The target is an esterase from a Verrucomicrobiota bacterium.

Target sequence: MENMNERYIKWYTPWLSREVEMLVFGNGGGLPLIIFPTSFGRYYQNKDFGVTGSVSDYVDEGKITVYCPDAIDLESFYNKSIHPADRMRTHNAYENVIVRDVFDLARRECGCHGVAVCGGSLGAYHAANIAFRHPDAARPSH

Starting binder sequence: MSREEIYELLKPLARRLGEQEGRNEDLEFVDVEFDEETEEYVMIFRRRGEEKEERRRFFAAIVD

Co-folded model of the target and the binder:
Amino acid sequence: MENMNERYIKWYTPWLSREVEMLVFGNGGGLPLIIFPTSFGRYYQNKDFGVTGSVSDYVDEGKITVYCPDAIDLESFYNKSIHPADRMRTHNAYENVIVRDVFDLARRECGCHGVAVCGGSLGAYHAANIAFRHPDAARPSH
Amino acid sequence: MSREEIYELLKPLARRLGEQEGRNEDLEFVDVEFDEETEEYVMIFRRRGEEKEERRRFFAAIVD
């Protein structure tokens, strides 16, 4: 009943030259929805705090598939051991992980070209950055 | 999915995120409101001992 077909995915990304982790909920199909963690949050944060559970009916009905990728805030914005310009470069690489690796998987699994992104706090910043920087970024539907 | 269905799914999601953020930042989570000007949900908080509300962003969009 509450089984959203949780999947754990780990893959190597050339953008960060290491493996990254993500949780996925659903069998692929419907609208793919990326939910970013908040500051210092990991790929499992939104599961543990019931955020993914709050939309379980939509997942179980095949209306959405939820993607919860890891964040790298400690390696980018908050990495005080490197120059601020290098922090921004690492952040930009992370955005490529999202718009290249995660989007490609989500679009292939769901058969839907549109990908929804969302988040609160720093997750809202990530979501807005991706939506704003992508050519022809979609707006909330009217 | 219709626009209405999308907004319906985003509300409980934003509410749960607000509850989590309130816990993490030691703020009282009040509720989620829809801002007609921005067409975004907003998470509403209150510091303990204060009547003034603090508003924080929840962002969502479809990238095509």

All structures and binding changes described here were computed by a structure prediction model, and none was measured.

The first mutant, M1Y, was predicted to diminish binding. At the binder's N-terminus, M1 had rested against the target's Y58 and K63. Tyrosine instead lay against target L31 and hydrogen-bonded to the backbone of K63, while the salt bridge from binder E5 to that lysine disappeared. The rigid ring may have fitted this spot less well than flexible methionine, at some cost to its neighbor. The starting sequence remained the working design.

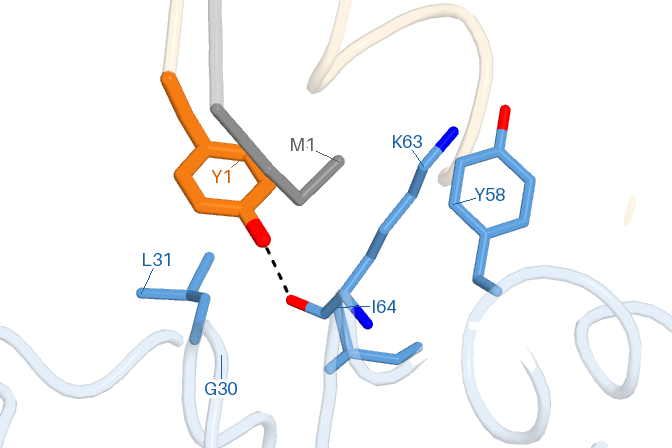
Binder mutation M1Y near target L31, Y58 and K63, with the old side chain gray, the new one orange and target residues blue. Throughout, dashed lines are the polar contacts of just the one model drawn; the description keeps to bonds found in a majority of the models.

With Q20M, in the binder's helix, the modelled interaction got stronger. Glutamine had hydrogen-bonded to target Q45 and lain against both Q45 and F49. Methionine gave up the hydrogen bond, kept the packing and also reached target V51. Nearby, binder N24 settled against F49, and binder L17 shifted from V51 to target G120. A nonpolar side chain probably suited the greasy surface of F49 and V51 better than an amide, which is costly to strip of water. Q20M entered the working design.

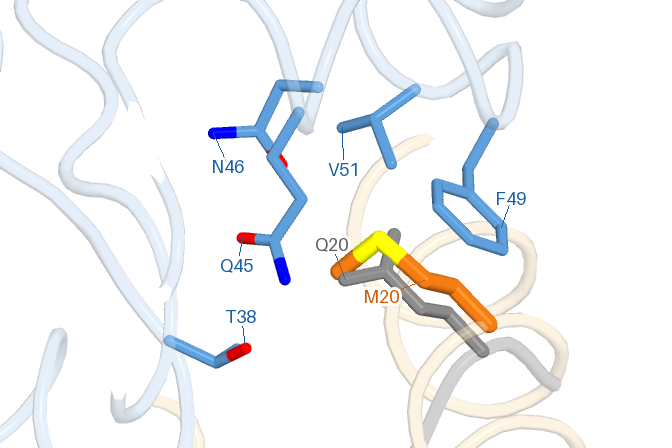
Binder mutation Q20M with target Q45, F49 and V51.

The next mutant paired L9M with D64N and was predicted to boost binding. In the helix, M9 touched the same target residues as leucine had: V55, Y58 and I64. At the binder's C-terminus, N64, like the aspartate before it, only grazed the target around H113 and D136. Elsewhere, binder E5 gained contact with target Y58, binder I6 with target P140, and binder T38 formed a backbone hydrogen bond to target R139. Methionine may have fitted the hydrophobic patch more closely, or removing a negative charge near D136 may have helped; the pair could not distinguish these ideas. Both mutations were carried forward.

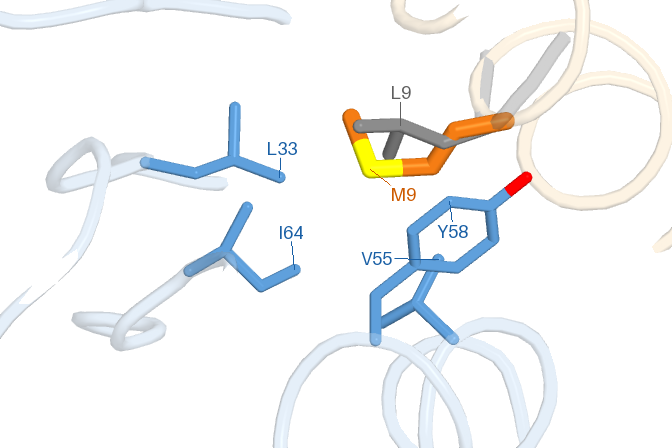
Binder mutation L9M with target V55, Y58 and I64.

L17T with R56Q left predicted binding about the same. Leucine in the helix had covered target G119 and G120, whereas the shorter threonine made only faint contacts. Position 56, in the binder's third strand, hardly reached target S121 with either side chain. Binder M20 and E21 picked up contacts with target T38, perhaps offsetting the lost packing. Neither mutation was kept.

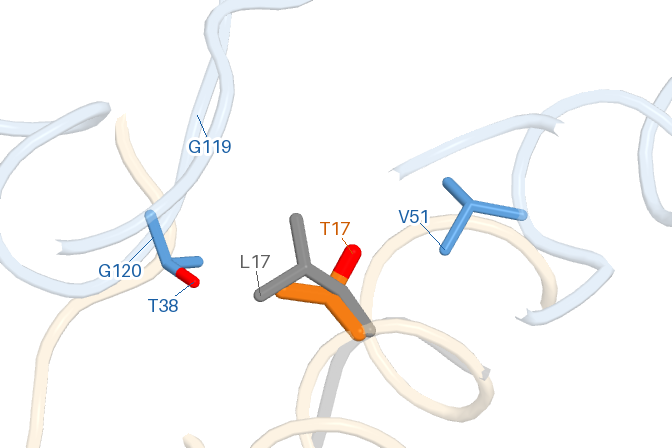
Binder mutation L17T with target T38, V51, G119 and G120.

The modelled interaction weakened when R16Y and E40W were made together. In the helix, Y16 preserved arginine's contacts with target G50 and V51 and added S54. In the second strand, W40 still lay against target R139 but could not form glutamate's salt bridge. A hydrogen bond from binder Y7 to target S141 and the packing of binder R57 on target A124 also vanished. Either bulky ring might have disturbed the fit, so neither mutation could be blamed alone. Both were discarded.

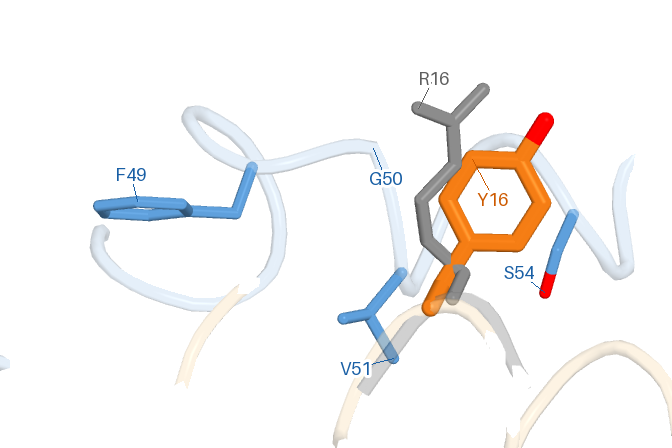
Binder mutation R16Y with target G50, V51 and S54.

Combining L17N and E40A made no appreciable difference to predicted binding. Asparagine, like threonine, lost leucine's close fit over target G119 and G120, and alanine had no lasting contact with the target. Binder L13 gained a contact with target I35, while binder R57 lost its hold on target S121 and A124. Because the salt bridge to R139 was absent here too, its loss alone seemed an unlikely explanation for the previous mutant. The working design was unchanged.

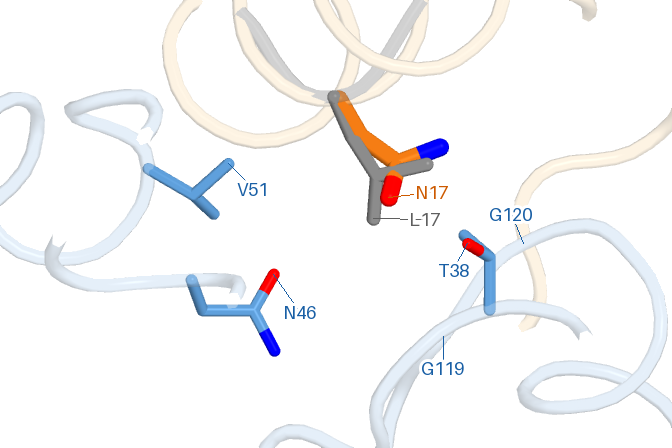
Binder mutation L17N with target N46, V51, G119 and G120.

M9L and M20Q, which restored two starting residues, were predicted to diminish binding. L9 touched the same target trio as methionine. Q20 recovered its hydrogen bond to target Q45 but lost V51, and binder N24 came away from target F49. This mirrored the earlier Q20M result and supported a preference for nonpolar packing at position 20, although the share due to position 9 remained unknown. Both methionines stayed.

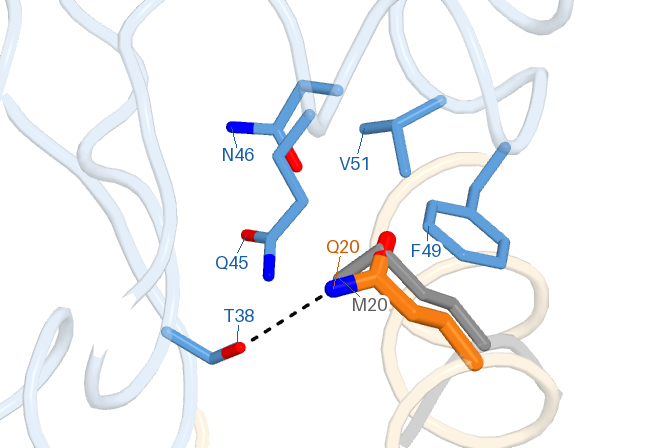
Binder mutation M20Q with target Q45, F49 and V51.

For F59E with A60W, both in the third strand, the modelled interaction held steady. F59 had spread across the target's helical A124, A127, A128 and A131. Glutamate kept only A124 of these, but formed a salt bridge with target R139 and preserved the backbone hydrogen bond to target G119. Tryptophan retained alanine's contact with target C118 and extended to P140. The new contacts may have balanced the lost ones, and the pair was not adopted.

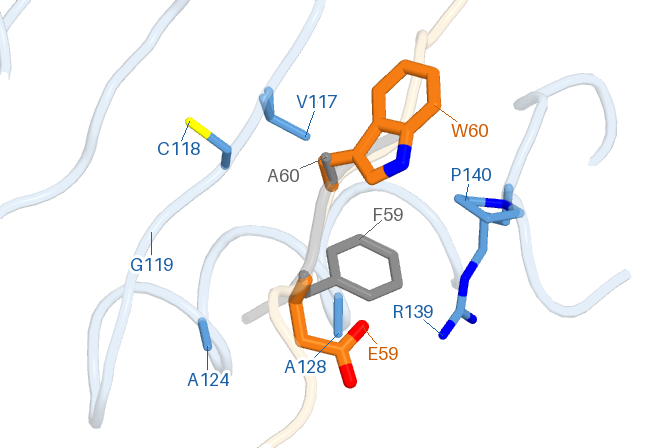
Binder mutations F59E and A60W with target C118, G119, A124, R139 and P140.

Y7L had little effect on predicted binding. This helix tyrosine had leaned on target P140 and S141 and hydrogen-bonded to both the side chain and backbone of the serine. Leucine kept the packing without those bonds. They apparently contributed little, as is common where water can serve as an alternative partner. Y7 was retained.

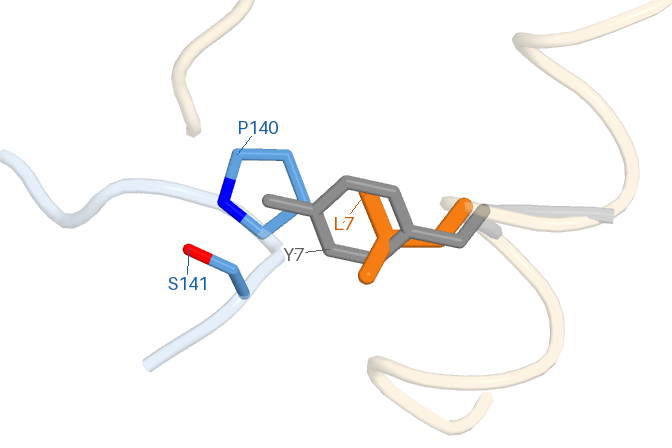
Binder mutation Y7L with target P140 and S141.

A mutant with two shortened helix side chains, R3S and L13V, was predicted to bind about as well as the working design. S3 still touched target S141 but lost arginine's contact with P140 and its hydrogen bond to the S141 backbone. V13 merely brushed target V51, V55 and C118, against which leucine had been seated. The contacts did not explain why these losses cost so little. Neither mutation was taken forward.

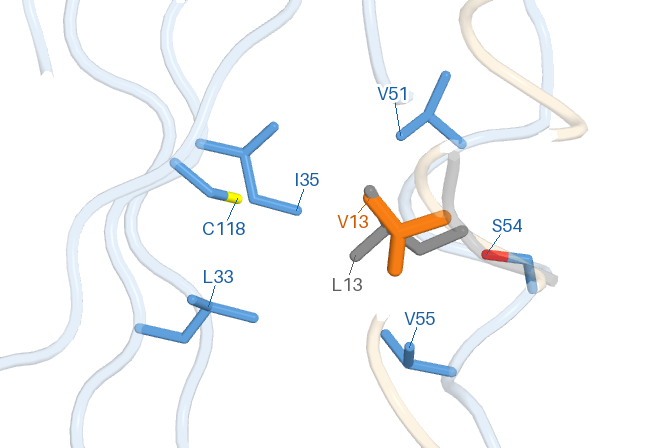
Binder mutation L13V with target V51, V55 and C118.

Predicted binding was also essentially unchanged by N24M with E39M. In the helix, M24 kept asparagine's contact with target F49 and added target T38, but binder M20 slipped off target V51. In the second strand, M39 lost glutamate's hydrogen bond to target S141 and scarcely touched it. More nonpolar surface thus brought no net benefit here, and the working design stood.

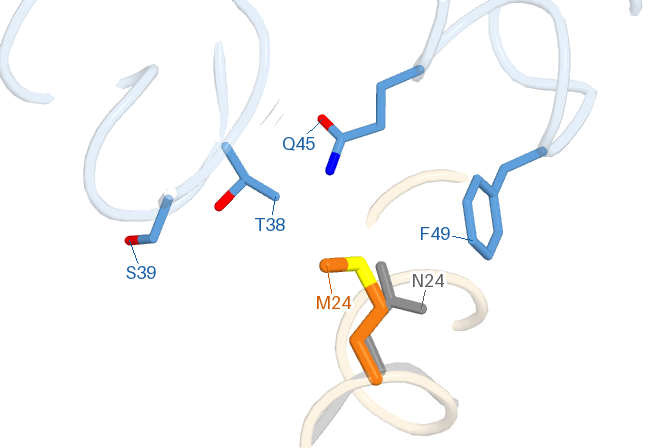
Binder mutation N24M with target T38 and F49.

I62V, in the third strand, neither strengthened nor weakened the modelled interaction noticeably. Valine reproduced isoleucine's packing against target G114 and A116 and its backbone hydrogen bond with target A138. Both residues are beta-branched and suit strands, so the extra carbon of isoleucine was probably dispensable. I62 stayed in place.

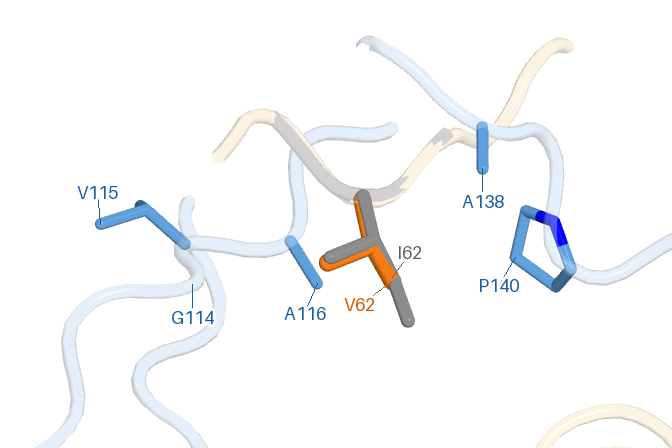
Binder mutation I62V with target G114, A116 and A138.

With F59M, predicted binding remained level. Methionine kept the backbone hydrogen bond to target G119 and still covered A124, A127 and A128, though it no longer reached A131 or R139. The alanine-rich surface evidently did not require an aromatic ring. Both replacements tried at this position had preserved the backbone bond, which may have mattered more than the side chain. F59 was kept.

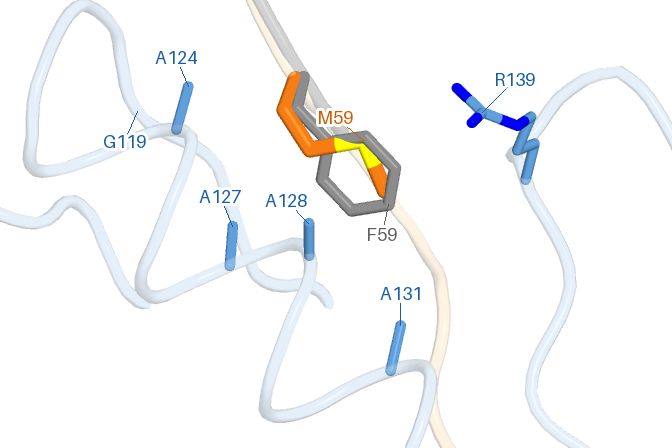
Binder mutation F59M with target G119, A124, A127 and A128.

The helix mutations L13I and R23K together produced no clear change in the modelled interaction. Of leucine's target partners V51, V55 and C118, isoleucine held only V55, and binder M9 shifted from V55 to target L33. Lysine, like arginine, only skimmed target F49. The hydrophobic face seemed able to rearrange around a differently branched side chain. The pair was set aside.

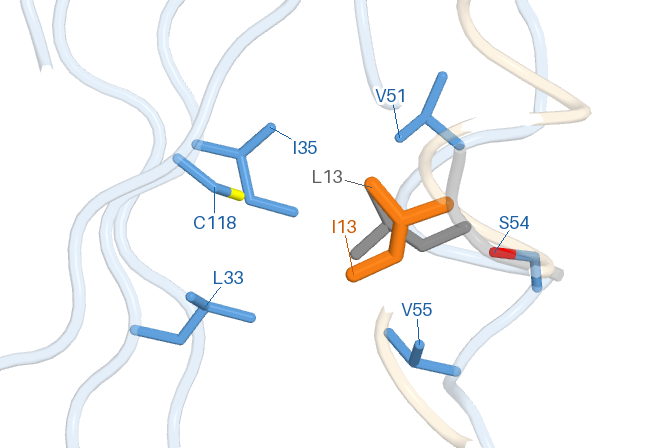
Binder mutation L13I with target L33, V51, V55 and C118.

The charge reversal E40R left predicted binding much as it was. It replaced the salt bridge to target R139 with a positive charge close to that arginine, which would ordinarily be unfavorable. Long, flexible side chains can let water screen their charges, which may explain the tolerance. This single mutation gave more direct evidence that the salt bridge was dispensable. E40 remained.

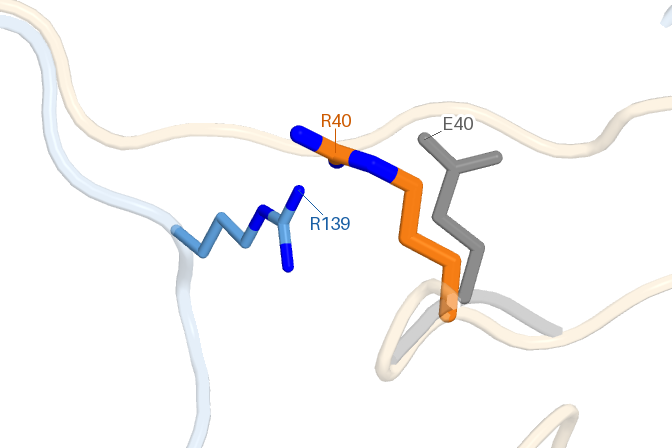
Binder mutation E40R with target R139.

E39K, a reversal at the neighboring position, was predicted to bind about equally well. Glutamate had touched and hydrogen-bonded to target S141; the lysine made a backbone hydrogen bond to it and lay against target H142. Binder Y7 lost its bonds to S141, again suggesting that the polar contacts around this end of the target were interchangeable. The mutation was not adopted.

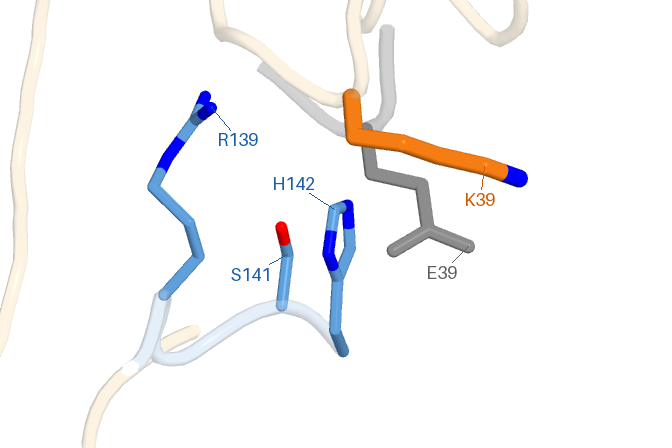
Binder mutation E39K with target R139, S141 and H142.

The best design overall carried L9M, Q20M and D64N. It had a confidently modelled interface and was predicted to bind more strongly than the starting binder.

Final binder sequence: MSREEIYEMLKPLARRLGEMEGRNEDLEFVDVEFDEETEEYVMIFRRRGEEKEERRRFFAAIVN

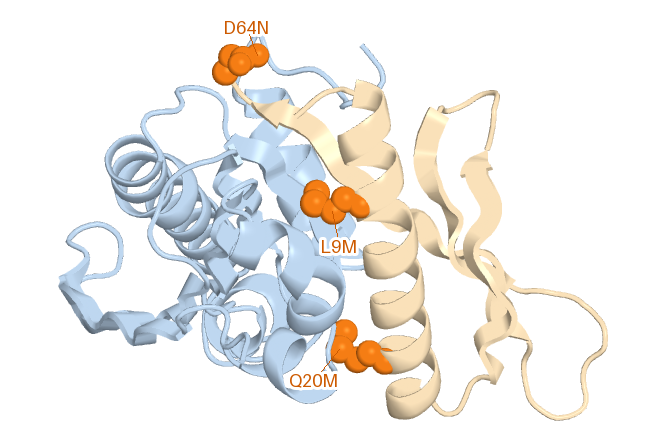
The final complex, with the target pale blue, the binder pale orange and the side chains that differ from the start as orange spheres.

For this target, the predictions favor a binder that combines strand pairing with a hydrophobic helix face. Binder residues 57, 59, 61 and 63 made backbone hydrogen bonds with target S121, G119, V117 and V115, and nonpolar side chains along that strand covered the adjoining surface. Position 59 accepted phenylalanine or methionine, and position 62 isoleucine or valine.

On the helix, the clearest predicted preference was for methionine over glutamine at position 20, against target F49 and V51. Methionine at 9, facing target V55, Y58 and I64, and asparagine at 64 were favored as a pair, without separate credit. Leucines at 13 and 17 completed the helix face, though other residues were tolerated there in double mutants.

The predictions showed little preference among the side chains tried singly at binder positions 7, 39 and 40, near target R139 to H142. They argued against tyrosine at position 1, the combination of tyrosine at 16 with tryptophan at 40, and trading the nonpolar packing at 20 for glutamine's hydrogen bond.